# Nanobody mutations at an interface with a Streptomyces anti-sigma factor antagonist

Target, the anti-sigma factor antagonist: MSDLTFTVEASPSGQCVLDVTGDLDLHTAHRLQHTLDGLAFAGGLVIDLSGVTYCDSTGLTALVGAYRRTQAEHTGFALCGTSQELTRIFQIVGIDQIVAMYDTADQASQALRDAAGRAR

Starting binder, a 123-residue nanobody: QVKLEESGGGSVQAGGSLRLSCAASGHTSNFIAAGWFRQVPGKEREGVARIDKILGSTWYADSVRDRFTISQDNAKNTVYLQMNSLKLEDTAIYYCTLEELRFSRRLSTRTVWGQGTQVTVSS

The target site combined a largely hydrophobic helical surface, including L60, V64, I89, I92 and V93, with a loop bearing Y54 and D56. All three binding loops of the nanobody (CDR1 to CDR3) reached it. Numbering is sequential along each chain and follows no antibody scheme.

All structures were modelled, and their binding effects were computed rather than measured. Each variant was built on the running best and compared with it.

## 1. T109V

Binder T109, in CDR3, only grazed target I92. Replacing it with valine had a positive predicted effect, and the mutation was kept. The contact remained marginal, although exchanging a hydroxyl for a methyl group may have suited the nonpolar neighbour.

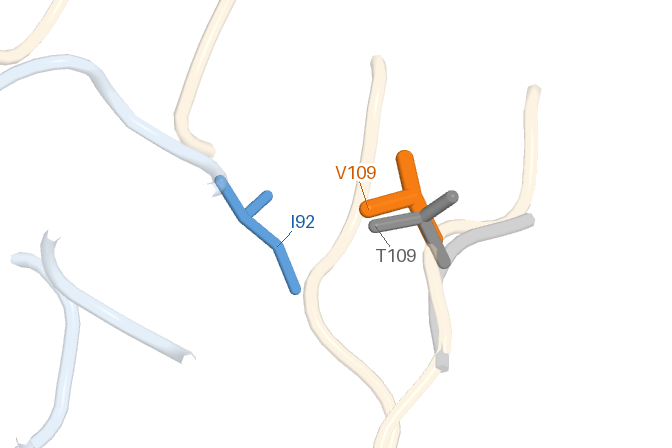
T109V beside target I92, with the old side chain in gray, the new one in orange and the target in blue. Throughout, dashed lines are the polar contacts of just the one model drawn; the text counts only contacts that most of the models share.

## 2. F31Y and I32K

In CDR1, F31 hydrogen-bonded through its backbone to target S57, and I32 rested on target V93. The predicted effect was negative, leaving the running best unchanged. Both contacts persisted, but CDR3 lost packing against target Y54 and R88. A charged lysine beside valine may have been unfavorable, though its contribution was not isolated.

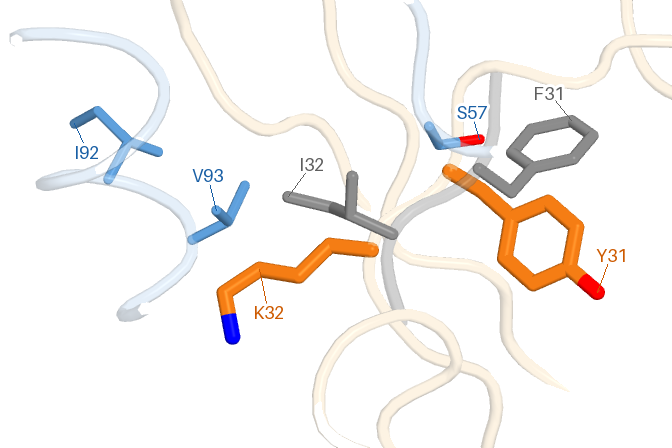
I32K and F31Y with target S57, I92 and V93.

## 3. I32L and S104G

Binder I32 lay against target V93, whereas S104 in CDR3 had no stable partner. This pair had a negative predicted effect and was dropped. L32 still met target V93 and G104 remained unengaged. Binder L101 gained target I92 while binder N30 lost target D56, an exchange that did not clearly explain the result.

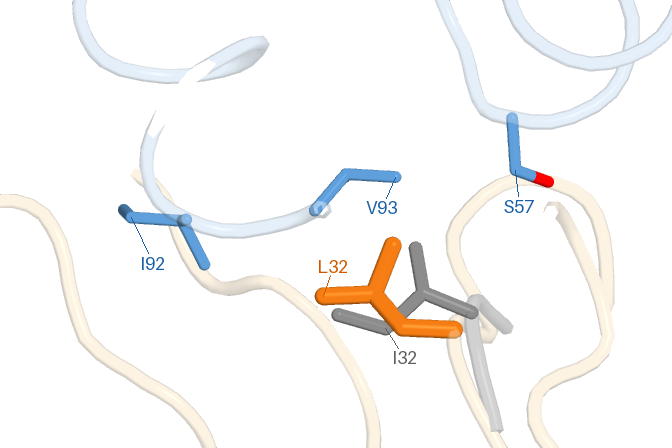
I32L with target S57, I92 and V93.

## 4. S29E and L107F

The backbone of S29 in CDR1 hydrogen-bonded to target S57, and L107 in CDR3 touched target R88, I89 and I92. The predicted effect was strongly negative, and neither mutation was kept. The nanobody could not be placed reliably, so any penalty from added charge or bulk remained conjecture.

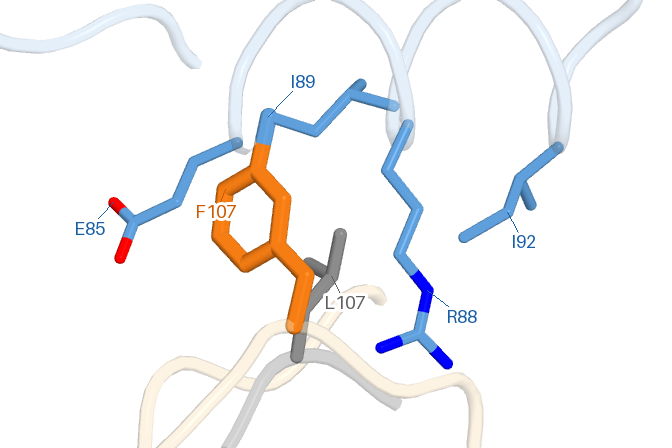
L107F with target E85, R88, I89 and I92.

## 5. D52S and R106S

D52 in CDR2 brushed target V93, while R106 in CDR3 made no lasting contact. With a positive predicted effect, this variant became the running best. S52 fitted against target V93 and hydrogen-bonded to its backbone, and S106 skimmed target E85. Binder I32 and E99 gained target I92, although some packing was lost elsewhere. A small neutral donor plausibly suited this backbone better than aspartate, but R106S may also have contributed.

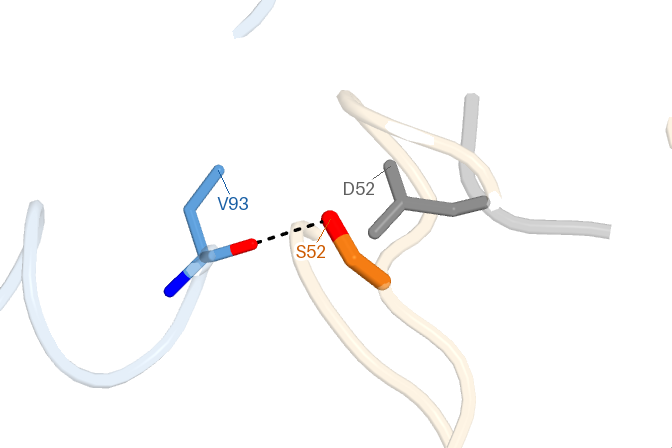
D52S with target V93.

## 6. A33F and S57I

Binder A33 (CDR1) and binder S57 (CDR2) lay just within reach of target I92 and V93, respectively. Enlarging both produced a strongly negative predicted effect, and the variant was discarded. No dependable binding arrangement emerged, perhaps because one or both positions lacked room.

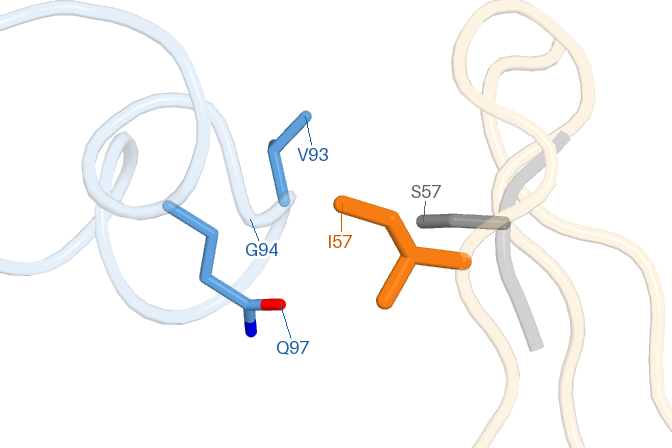
Binder S57I with target V93, G94 and Q97.

## 7. F31I and R102P

Neither F31 in CDR1 nor R102 in CDR3 consistently touched the target at this stage. The predicted effect was positive, and both mutations were carried forward. I31 stayed unengaged and P102 only grazed target Y54. However, binder R105 gained a salt bridge to target D23 and replaced binder F103 against target Y54, while binder L107 reached target E85. Proline restricts the backbone and may have reshaped CDR3, although F31I could have played a part.

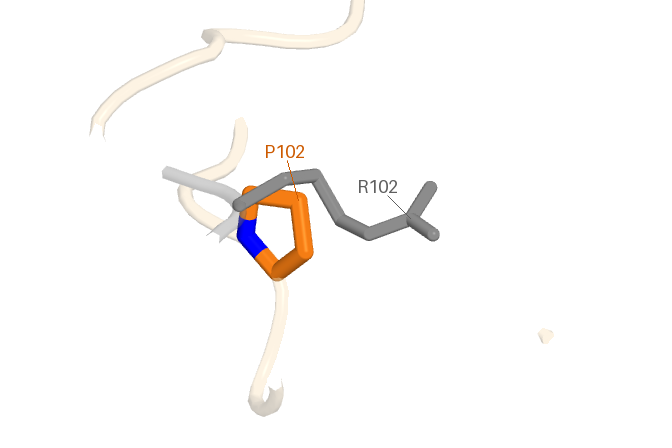
R102P, with no target residue near enough to be drawn.

## 8. S52P and I54P

In CDR2, S52 hydrogen-bonded to target V93, and I54 sat against target S57, L60 and V93. The two prolines were rejected after a strongly negative predicted effect. The modelled placement was unreliable. Proline lacks both serine's hydroxyl and a backbone NH, so lost bonding or loop distortion was a plausible cause.

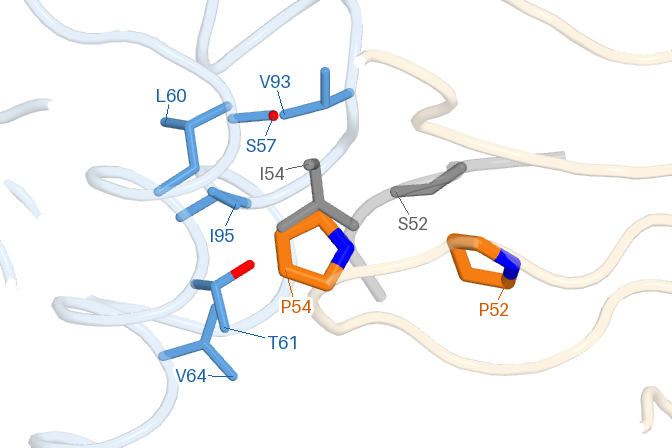
I54P and S52P with target S57, L60, V64 and V93.

## 9. I54Q and L55F

Binder I54 contacted target S57, L60 and V93, and its neighbour L55 covered target V64, G94, I95 and I98. The predicted effect was strongly negative, so the running best stood. Q54 retained only target L60, and F55 only target V64 and I95. Despite gains elsewhere, a polar amide and a rigid ring together appeared to fit this patch less well than two aliphatic side chains.

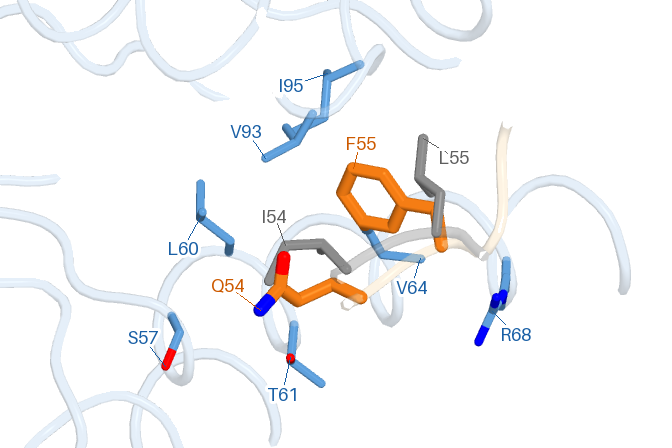
L55F and I54Q with target L60, V64, V93 and I95.

## 10. S52V and L101N

Binder S52 bonded to the backbone of target V93, while L101 in CDR3 leaned on target D56 and I89. This combination gave a strongly negative predicted effect and was set aside. Its interface was too uncertain to read. Removing the serine hydroxyl, making a packing residue polar, or both could have been responsible.

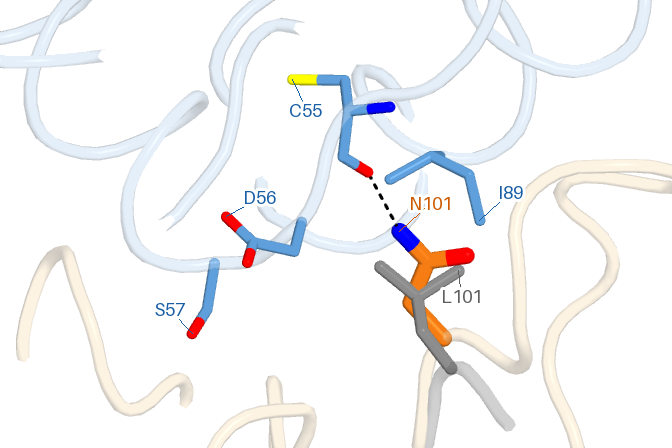
L101N with target C55, D56, S57 and I89.

## 11. L107F

Binder L107 now touched target Y54, E85 and I89. On its own, phenylalanine had a negative predicted effect, and leucine stayed. The ring kept those partners and added target T53, C55 and L86. Lost contacts therefore could not explain the result; the larger side chain may have crowded the site.

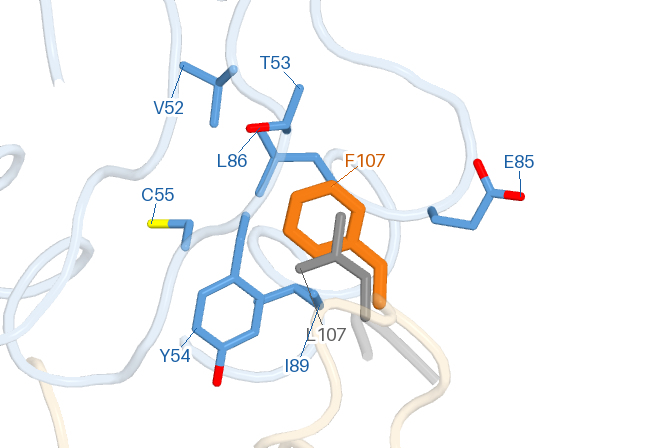
L107F with target T53, Y54, C55, E85, L86 and I89.

## 12. N30S and P102R

N30 in CDR1 hydrogen-bonded to target S57, including its backbone, and binder P102 brushed target Y54. The predicted effect proved negative, and neither change was adopted. Neither new residue held a contact, and binder R105 lost target D23 and Y54. This reversal of variant 7's gains supported a shaping role for proline, though losing the N30 bonds may also have mattered.

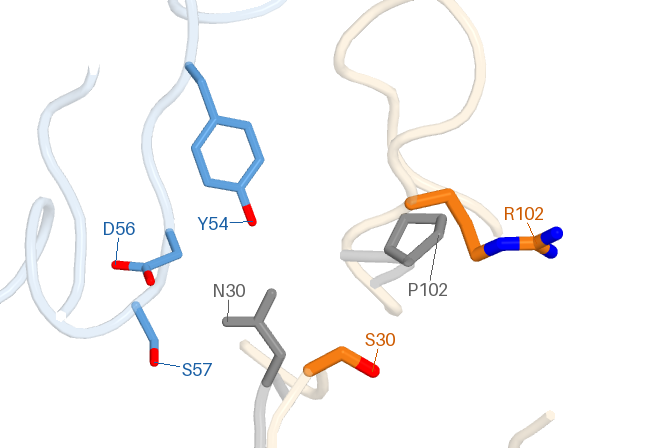
N30S and P102R with target Y54, D56 and S57.

## 13. I54W and R105M

Binder I54 nestled among target S57, L60 and V93, while binder R105 paired with target D23 and lay against target Y54. A strongly negative predicted effect ruled the variant out. No trustworthy complex was obtained. Tryptophan may have been too large, and methionine could not have formed the salt bridge.

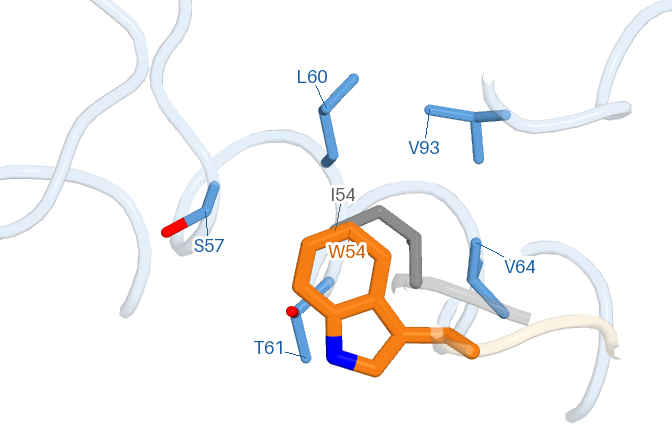
I54W with target S57, L60, T61, V64 and V93.

## 14. I32L and E100M

Binder I32 touched target I92 and V93, and E100 in CDR3 had no regular partner. Here the predicted effect was positive, giving a new running best. L32 additionally reached target I89, binder R50 gained a hydrogen bond to the backbone of target I92, and M100 remained unengaged. Broader packing may have helped, but given variant 3, any benefit of I32L could not be separated from its accompanying mutation or the earlier changes.

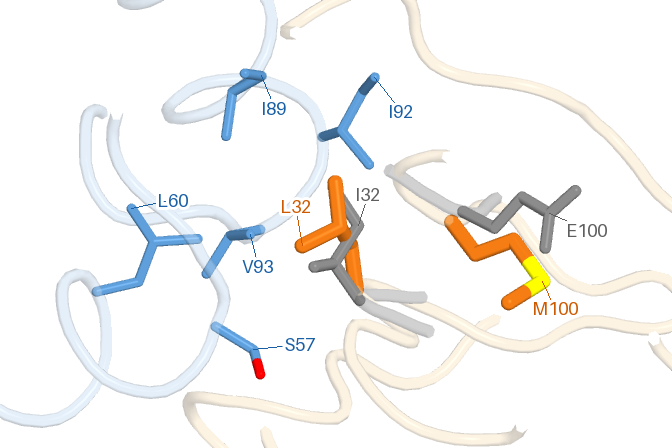
I32L and E100M with target I89, I92 and V93.

## 15. L101F and V109Y

In CDR3, L101 and V109 both rested on target I89, with V109 also meeting target I92. The aromatic pair had a negative predicted effect and was not retained. F101 added target C55, D56 and L60, while Y109 lost target I89. Although binder R105 gained a salt bridge to target D25, the rings may have disturbed the fit along the helix.

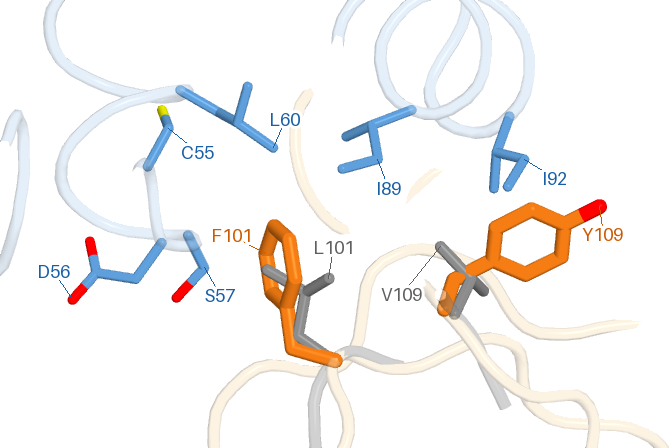
L101F and V109Y with target C55, D56, L60, I89 and I92.

## 16. R50S and L107F

R50 in CDR2 lay against target I92 and bonded to its backbone; binder L107 contacted target Y54, E85 and I89. The predicted effect was negative, and the running best held. S50 lost contact, while F107 added target C55 and L86. L107F had been unfavorable alone, so the separate cost of R50S remained unknown.

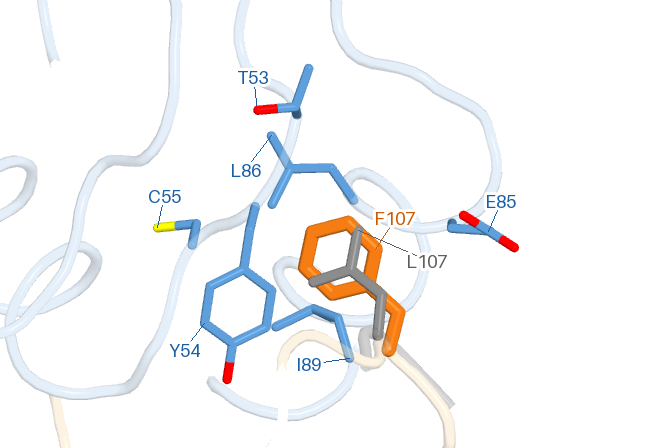
L107F with target Y54, C55, E85, L86 and I89.

## Final design and predicted preferences

Variant 14 was the best overall, with a strongly positive predicted effect relative to the start. It carried F31I, I32L, D52S, E100M, R102P, R106S and T109V.

Final sequence: QVKLEESGGGSVQAGGSLRLSCAASGHTSNILAAGWFRQVPGKEREGVARISKILGSTWYADSVRDRFTISQDNAKNTVYLQMNSLKLEDTAIYYCTLEMLPFSRSLSVRTVWGQGTQVTVSS

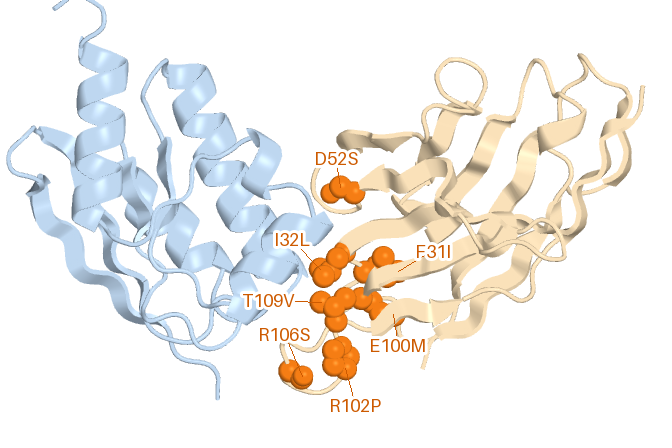
The final complex, with the target in pale blue, the binder in pale orange and mutated side chains as orange spheres.

The predictions favored moderately sized aliphatic side chains over the target's helices. Binder I54 and L55 covered the patch around target L60, V64 and V93, while binder L32, L101, L107 and V109 gathered around target I89 and I92. Polar contacts completed the interface: binder N30, R50 and S52 bonded to the backbones of target S57, I92 and V93, respectively, and binder R105 paired with target D23, possibly positioned by binder P102.

The predictions disfavored phenylalanine at binder position 107, even though it touched more of the target. Less directly, paired mutations argued against aromatic rings at binder positions 33, 54, 55, 101 and 109, polar or charged residues at 32, 54 and 101, prolines at 52 and 54, and removal of the polar anchors.